# Editing a nanobody against a Pontibacter lipocalin-like protein

The target is a lipocalin-like protein from Pontibacter, or possibly one domain of it: MDLLIEDGYYLSDGHKHIDWHAGLKFESTNYIAFWFKKNNVVNYAAKDGITVFDKNEFVSEGEYKLNDETTTIYIDRGGKFEVKRTFIVIQKGQIMDENDEIYIYKLWN

The starting binder is a 120-residue nanobody (VHH): EVQLAESGGGLVEPGGSLRLSCAASGRTEYPPGMGWGRQAPGKQRELVATIKLFGTTTYVDSVKGRFTISRDNAKNTVYLQMNSLKPEDTAVYYCNAVTINDDGSSENSWGQGTQVTVSS

Predicted structure:
Amino acid sequence: MDLLIEDGYYLSDGHKHIDWHAGLKFESTNYIAFWFKKNNVVNYAAKDGITVFDKNEFVSEGEYKLNDETTTIYIDRGGKFEVKRTFIVIQKGQIMDENDEIYIYKLWN
Amino acid sequence: EVQLAESGGGLVEPGGSLRLSCAASGRTEYPPGMGWGRQAPGKQRELVATIKLFGTTTYVDSVKGRFTISRDNAKNTVYLQMNSLKPEDTAVYYCNAVTINDDGSSENSWGQGTQVTVSS
């Protein structure tokens, strides 16, 4: 199954959270995204509120490794922390990570 | 689009065991969710057990501790091991698969069913 799709990135479902401040309800939704590139390069981005990502927002870079069934990524954000996740390609343009989160392929603008 | 093929139903005495199998095929190579539902005569279909691609399971309370769902991703096959069977487990058992449409919405597919009868 083809993980590498050159015209876009994989976008998470939204992660809603609710803050209560001075008796008022504040909602926000966090989105994360992975941009898989040639030569085992993967980039990571996250932001609140907006489901469209530009290439310049993918500032965290790492690598991915393919095996028979899974893709494992490793992203080192300048030594501050690392992102490690394992994906299975469930069909073209859809991947699932080990926390049961589904990511849907989105085209670049 | 996913096709589901169930097997393993039959007649068994109370306290006995059966193992159901369901193979999935089609455009969705690895459905993110699979499971089993059942429908007894005169009742609505109920979901019995589910399993996700990375192994997370759920069970309805009436079967917990007696039934075990498992999944072989390489064979795209889900199994339901049914132990300590009771007459109230008598039903047609349906394989279920959850797939995700292009717009992100989920969709359920069901097999044709296999009869399980628990009787002395």
């Amino acid at each position: 199954m083809d993980l590498l799709i050159e015209d876009g990135y994989y976008l998470s479902d939204g992660h809603k959270h609710i803050d209560w401040h001075a008796g008022l309800k504040f909602e926000s939704t966090n989105y994360i995204a992975f941009w898989f590139k040639k030569n085992n390069v993967v980039n990571y981005a996250a932001k609140d509120g907006i489901t469209v990502f530009d290439k310049n927002e993918f500032v965290s870079e790492g690598e991915y490794k393919l095996n028979d069934e899974t893709t494992t990524i490793y992203i080192d954000r300048g030594g501050k922390f690392e992102v490690k996740r394992t994906f299975i390609v469930i069909q073209k343009g859809q991947i699932m990570d080990e926390n049961d989160e589904i990511y849907i392929y989105k085209l670049w603008n | 689009e996913v096709q589901l093929a169930e097997s393993g139903g039959g007649l068994v005495e109370p306290g006995g065991s059966l193992r159901l199998s369901c193979a999935a095929s089609g455009r969705t190579e690895y459905p993110p969710g699979m499971g089993w539902g059942r429908q007894a005569p005169g009742k609505q279909r109920e979901l019995v057990a589910t399993i996700k691609l990375f192994g997370t399971t759920t069970y309805v309370d009436s079967v917990k501790g007696r039934f075990t769902i498992s999944r072989d991703n390489a064979k795209n096959t889900v199994y339901l091991q049914m132990n300590s069977l009771k007459p109230e487990d008598t039903a047609v058992y349906y394989c279920n698969a959850v797939t995700i449409n292009d717009d992100g919405s989920s969709e359920n597919s069901w097999g044709q069913g296999t009869q399980v009868t628990v009787s002395s």

The site consists mostly of β-strands. Target Ile88, Ile90, Met96 and Ile102 offer hydrophobic surface, with polar Gln91 and Gln94 and acidic Asp97, Glu98 and Asp100 nearby. The nanobody's CDR1 loop lies along target Ile90, CDR2 covers the region around Met96, and CDR3 meets Gln94 through binder Ile100.

Every structure and binding outcome here comes from computation, not measurement. Residues are numbered sequentially along each chain, without an antibody numbering scheme. All edits are to the binder, and each design is built on and compared with the running best, initially the starting nanobody.

## R27E

Binder Arg27, in CDR1, only grazes target Gln91. What does reversing its charge do?

The design ranks about the same, and the edit is not kept. Glu27 brushes target Met1 and Gln91, so the position is probably too peripheral for its charge to matter much.

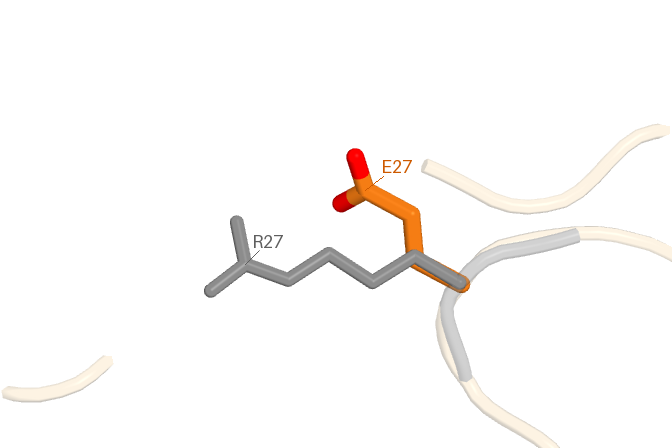
R27E has no target residue near enough to draw; close-ups show the old side chain in gray, the new one in orange and target residues in blue. Here and below, any dashes link polar atoms that lie close in one sampled model; the description keeps to bonds found in a majority of the models.

## F54H

Binder Phe54, in CDR2, lies against target Thr86, Phe87, Ile88, Met96, Asp97 and Glu98. Can histidine's smaller, more polar ring take its place?

The modelled interaction gets weaker. No reliable pose emerges, so new contacts cannot be read. Histidine may be a poor partner for the nonpolar side chains of target Ile88 and Met96.

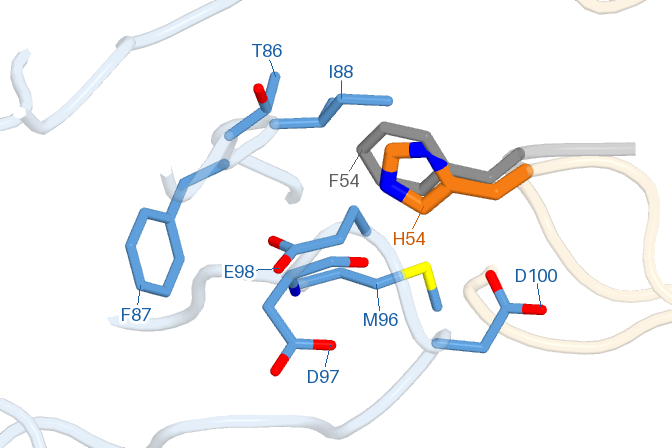
F54H beside target Thr86, Phe87, Ile88, Met96 and Asp97.

## F54R

The patch under binder Phe54 includes acidic target Asp97 and Glu98 as well as hydrophobic residues. How does a positively charged arginine fare there?

It gives a poorer predicted binder, whose placement is uncertain. Any attraction to the acids apparently fails to make up for the lost phenyl ring.

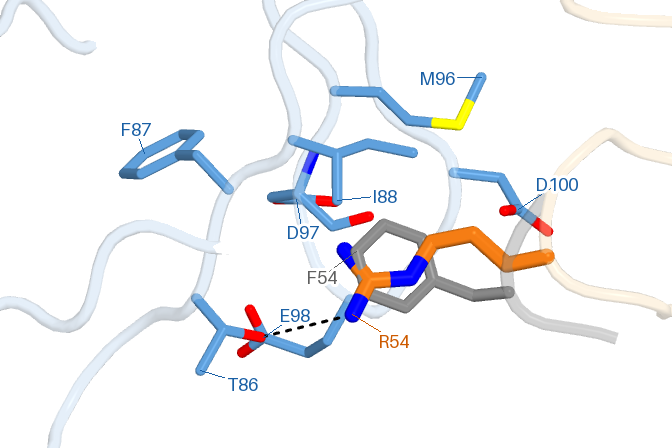
F54R with target Ile88, Met96, Asp97, Glu98 and Asp100.

## T28R

Binder Thr28, in CDR1, hydrogen-bonds to target Gln91. Arginine can also donate hydrogen bonds, so what follows from the swap?

This design ranks lower and cannot be docked with confidence. A long, flexible side chain may be unable to reproduce threonine's short-range bond.

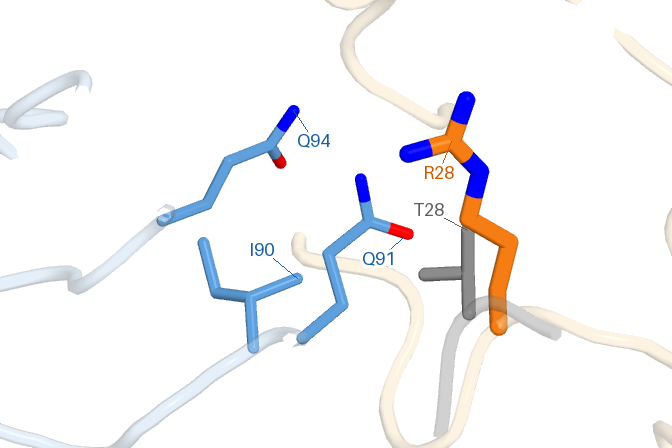
T28R near target Ile90, Gln91 and Gln94.

## P32F/F54Q

Binder Pro32, in CDR1, rests on target Ile90, Met96 and Ile102, while Phe54 covers the patch around Ile88 and Met96. What if the first becomes aromatic and the second a polar amide?

The result is a poorer predicted binder with no dependable pose. Losing Phe54 could be enough to explain it, but the effect of Phe32 cannot be separated out.

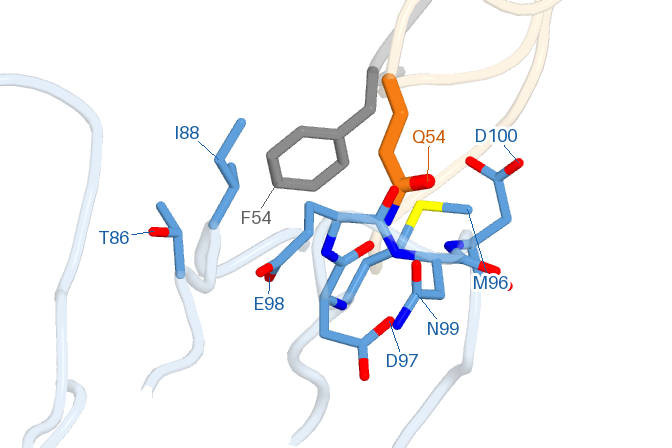
F54Q, with the variant laid onto the earlier design's pose, near target Thr86, Ile88, Met96 and Glu98.

## E29P/T56L

Binder Glu29, in CDR1, touches target Met1 and forms a backbone-to-backbone hydrogen bond with Ile90. Binder Thr56, in CDR2, hydrogen-bonds to target Asp100. How do proline and leucine do in their places?

Together they weaken the modelled interaction and leave the pose unresolved. Proline has no backbone NH and restricts the loop's shape, while leucine has no hydroxyl. Either change could be responsible.

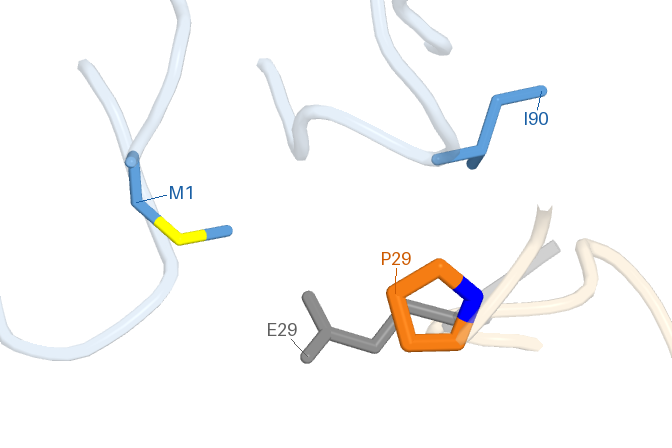
E29P alongside target Met1 and Ile90.

## K52N

Binder Lys52, in CDR2, leans against target Asp100. What happens with a shorter, neutral asparagine?

The design ranks lower, and its position on the target is unclear. Lysine's reach and positive charge plausibly suit this acidic region, although the starting model shows packing rather than a salt bridge.

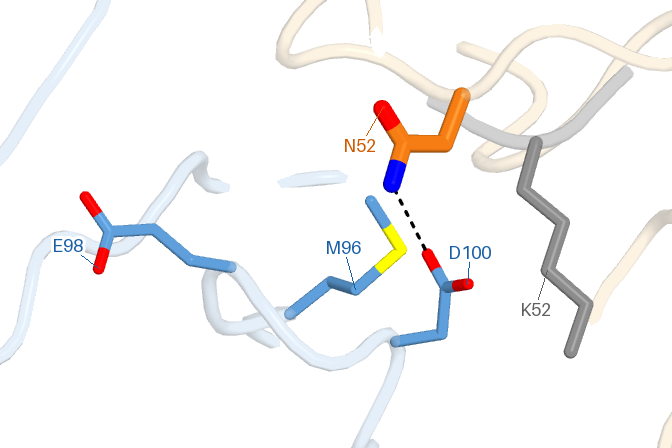
K52N near target Met96, Glu98 and Asp100.

## N101G

Binder Asn101, in CDR3, makes only glancing contact with target Gln94. What is the effect of removing its side chain?

The modelled interaction is essentially unchanged, and the running best stays as it is. Gly101 still skims target Gln94, suggesting that the amide contributes little.

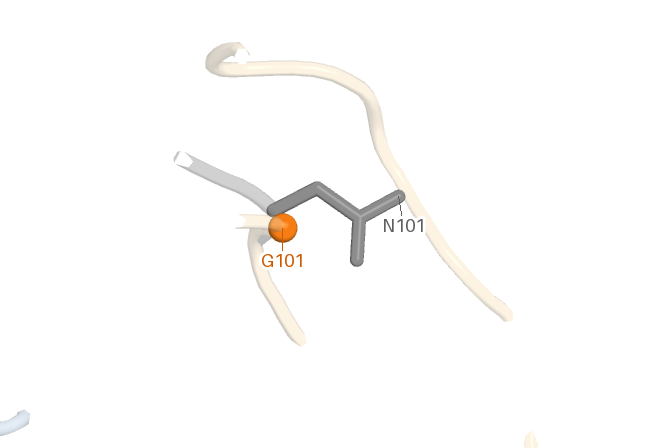
N101G, with no target residue close enough to be drawn.

## F54L/N101L

Binder Phe54 sits on the patch around target Ile88 and Met96, and Asn101 just reaches Gln94. How does hydrophobic leucine perform at both positions?

The pair ranks lower, without a trustworthy pose. Since position 101 tolerates glycine, suspicion falls on position 54, where leucine lacks a broad, flat ring. A cost from Leu101 remains possible.

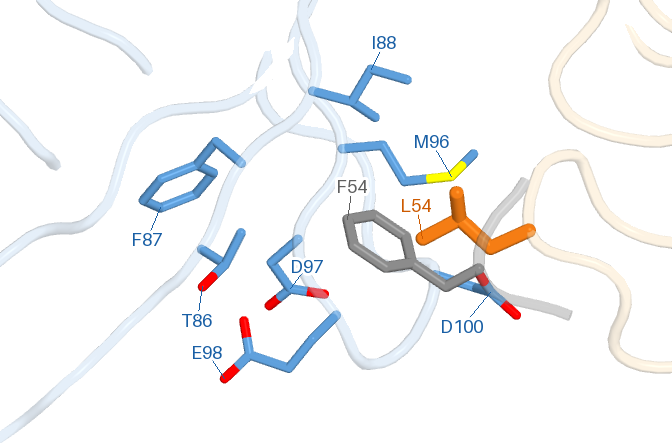
F54L against target Thr86, Phe87, Ile88 and Met96.

## P31Y

Binder Pro31, in CDR1, has no lasting contact with the target. What does a tyrosine do here?

The modelled interaction gets stronger, and this design becomes the running best. Tyr31 makes no steady contact either. Elsewhere, binder Thr28 gains a hydrogen bond to the backbone of target Ile90, while Glu29 stops packing against Met1. The benefit is probably indirect: replacing a rigid proline may let CDR1 settle differently.

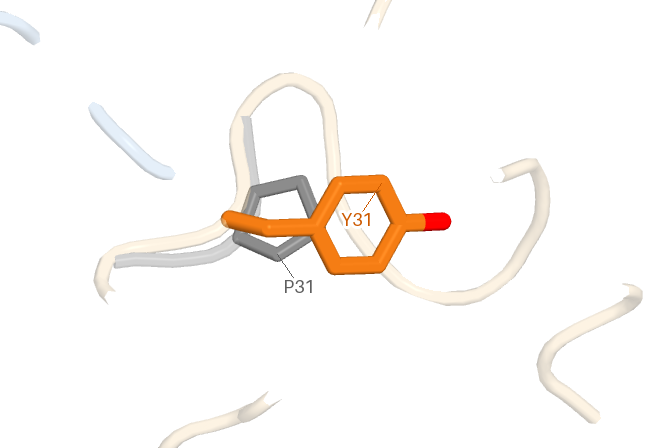
P31Y, with no target residue within drawing range.

## L53F

Binder Leu53, in CDR2, nestles against target Ile88 and Met96. How does a larger, aromatic side chain compare?

It makes a poorer predicted binder. Phe53 keeps that packing, and its backbone even hydrogen-bonds to target Asp100. The contacts do not explain the drop, though the ring may fit less comfortably than leucine.

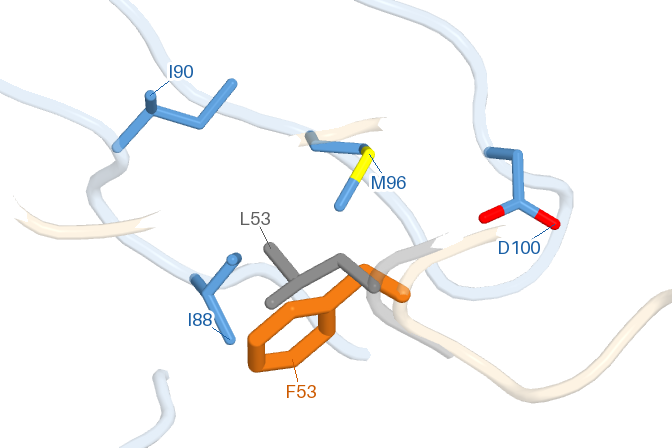
L53F with target Ile88, Ile90, Met96 and Asp100.

## Y30R

In the running best, binder Tyr30 in CDR1 lies against target Glu69 and Ile88, and its backbone hydrogen-bonds to that of Ile90. What comes of trading the ring for arginine?

The design ranks higher, so Arg30 is carried forward with Tyr31. It keeps the backbone bond and now packs against target Ile90, while binder Pro32 loses contact with Met96. A positive charge near target Glu69 may help, but this model shows no salt bridge.

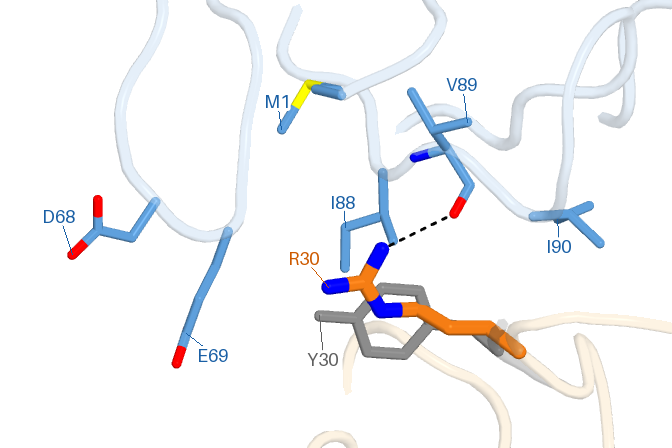
Y30R among target Asp68, Glu69, Ile88, Val89 and Ile90.

## F54H with Tyr31 and Arg30 in place

Binder Phe54 still spans target Thr86, Phe87, Ile88, Met96, Asp97 and Glu98. How does histidine fare now that CDR1 has changed?

The modelled interaction gets far weaker. This time there is a pose to inspect: His54 packs against target Ile88, Met96 and Glu98, and hydrogen-bonds to Asp100 and the backbones of Asp97 and Glu98. It no longer packs on Thr86 or Phe87. The new bonds, which must compete with water, seem a poor exchange for broad nonpolar coverage.

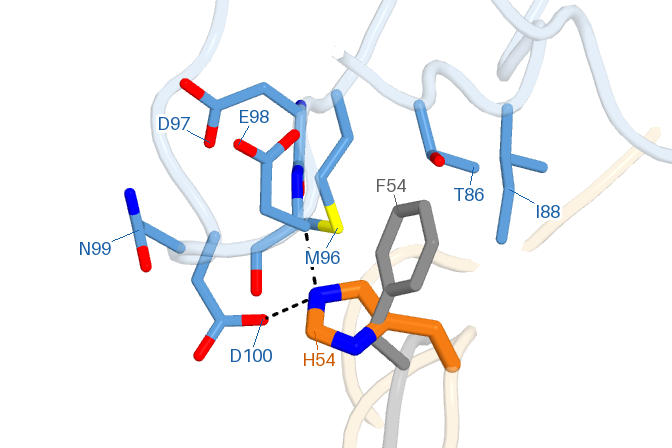
F54H near target Ile88, Met96, Asp97, Glu98 and Asp100.

## T56Y

Binder Thr56 hydrogen-bonds to target Asp100. Tyrosine also carries a hydroxyl, so can it serve the same purpose?

This design ranks lower. Tyr56 hardly reaches target Asp100, and the bond is gone. The long ring probably holds its hydroxyl in an unsuitable place.

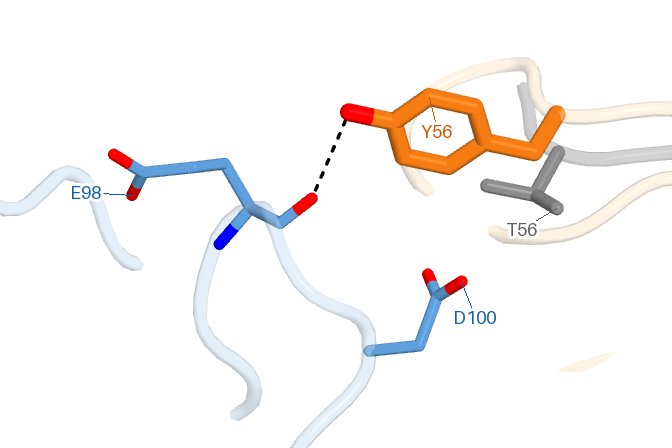
T56Y beside target Glu98 and Asp100.

## E29Y/G104Y

Binder Glu29 now only brushes target Ile90 and Gln91, and binder Gly104, in CDR3, scarcely touches target Ile104. What happens when both become tyrosine?

The result is a better predicted binder, and both edits join the running best. Tyr29 packs against target Met1 and restores the backbone bond with Ile90. Tyr104 lies across target Ser12, Asp13, Ile102 and Ile104 and hydrogen-bonds to the backbones of Leu11 and Ser12.

Elsewhere, binder Arg30 forms a salt bridge with target Glu69, and Pro32 regains Met96. Binder Thr28 loses its bond to target Ile90, Thr56 its bond to Asp100, and Phe54 its packing on Phe87. The new surface covered by Tyr104 is an appealing explanation for the gain, but neither edit is tested alone.

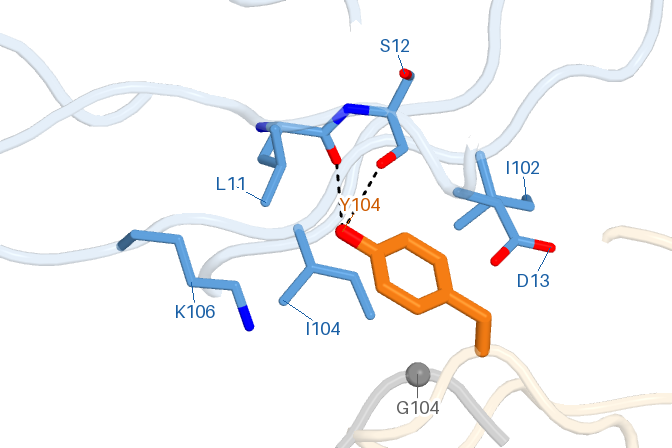
G104Y with target Leu11, Ser12, Asp13, Ile102 and Ile104.

## Y104R

Binder Tyr104 bonds to the backbones of target Leu11 and Ser12 and covers Ser12, Asp13, Ile102 and Ile104. With an acid so close, how does arginine compare?

It ranks far lower. Arg104 forms a salt bridge with target Asp13 and hydrogen-bonds to the backbones of Leu11, Ser12 and Ile102. However, it stops packing on Ser12 and Ile102, and binder Arg30 stops packing on target Ile90. The fit of tyrosine's ring seems to be worth more than the added charge pair.

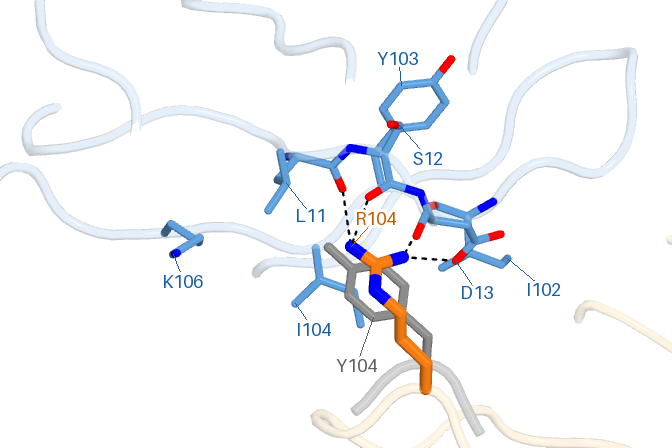
Y104R near target Leu11, Ser12, Asp13, Ile102 and Ile104.

## T28N/N101Q

Binder Thr28 hydrogen-bonds to target Gln91, while Asn101 skims target Gln94 and Ile104. What is the effect of these polar-for-polar edits?

They produce a far poorer predicted binder. Asn28 merely grazes target Ile90 and Gln91, without the hydrogen bond, and Gln101 stays peripheral. Binder Phe54 regains target Phe87, but Arg30 loses its packing on Ile90. Position 28 is the likelier cause, given the result with T28R, though the pairing prevents a firm answer.

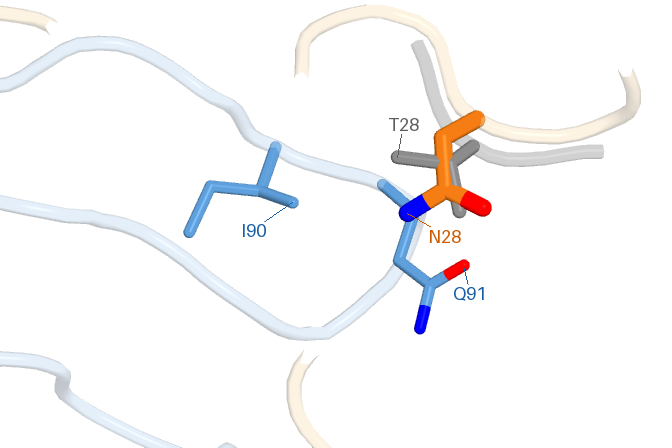
T28N next to target Ile90 and Gln91.

## P32V/Y104H

Binder Pro32 rests on target Ile90 and Met96, and Tyr104 reaches from target Ile102 and Ile104 to the Leu11 and Ser12 backbone. How do valine and histidine do in their places?

The modelled interaction becomes far weaker. Val32 keeps proline's contacts and adds target Ile102. His104 packs on the same residues as tyrosine, but its hydrogen bonds shift to the backbones of target Asp13 and Ile102. Binder Tyr29 leaves target Met1 for Asp2 and Val89. Histidine's shorter reach or the loss of proline's rigidity could be the cause.

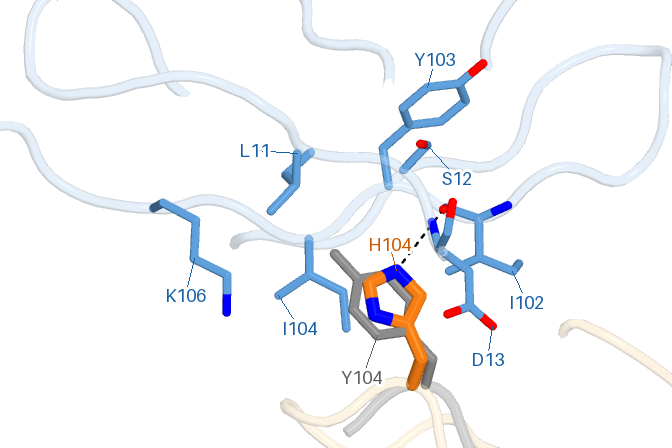
Y104H with target Leu11, Ser12, Asp13, Ile102 and Ile104.

## The final design

The best design overall carries E29Y/Y30R/P31Y/G104Y. It ranks far higher than the starting nanobody, and its interface is predicted with confidence.

Its sequence is: EVQLAESGGGLVEPGGSLRLSCAASGRTYRYPGMGWGRQAPGKQRELVATIKLFGTTTYVDSVKGRFTISRDNAKNTVYLQMNSLKPEDTAVYYCNAVTINDDYSSENSWGQGTQVTVSS

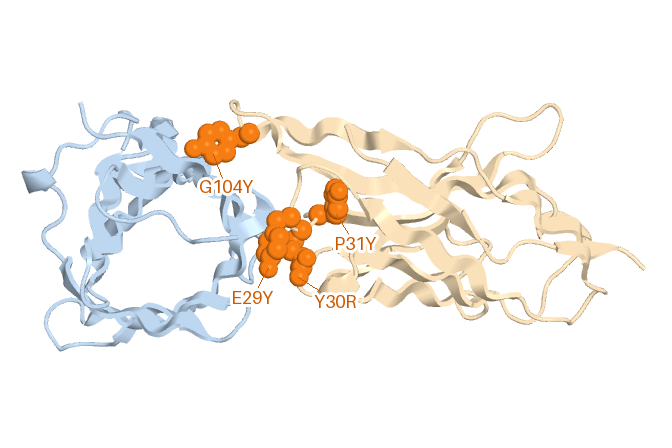
The whole final complex, with the target in pale blue, the binder in pale orange and the side chains that differ from the start as orange spheres.

## What this target wants from a binder

In CDR1, the predictions favor backbone pairing with target Ile90 through binder positions 29 and 30. Around that pairing, Thr28 offers a short hydrogen bond to target Gln91, Tyr29 covers Met1, Arg30 reaches Glu69, and Pro32 sits on Ile90 and Met96. Tyrosine is preferred to proline at 31, probably for its effect on the loop.

In CDR2, they favor aliphatic Leu53 and aromatic Phe54 over target Ile88 and Met96, with long, positive Lys52 beside Asp100. Threonine is preferred to tyrosine at 56, although its hydrogen bond is absent from the final model.

In CDR3, binder Ile100 holds onto target Gln94 and Ile102, though no edit tests it. Position 104 favors tyrosine, which combines a ring over target Ile102 and Ile104 with hydrogen bonds to the Leu11 and Ser12 backbone.

Binder positions 27 and 101 appear to offer little. The predictions argue against replacing Thr28 or Lys52, enlarging Leu53, and above all trading the rings at 54 and 104 for more polar or charged side chains, even when those add hydrogen bonds or a salt bridge.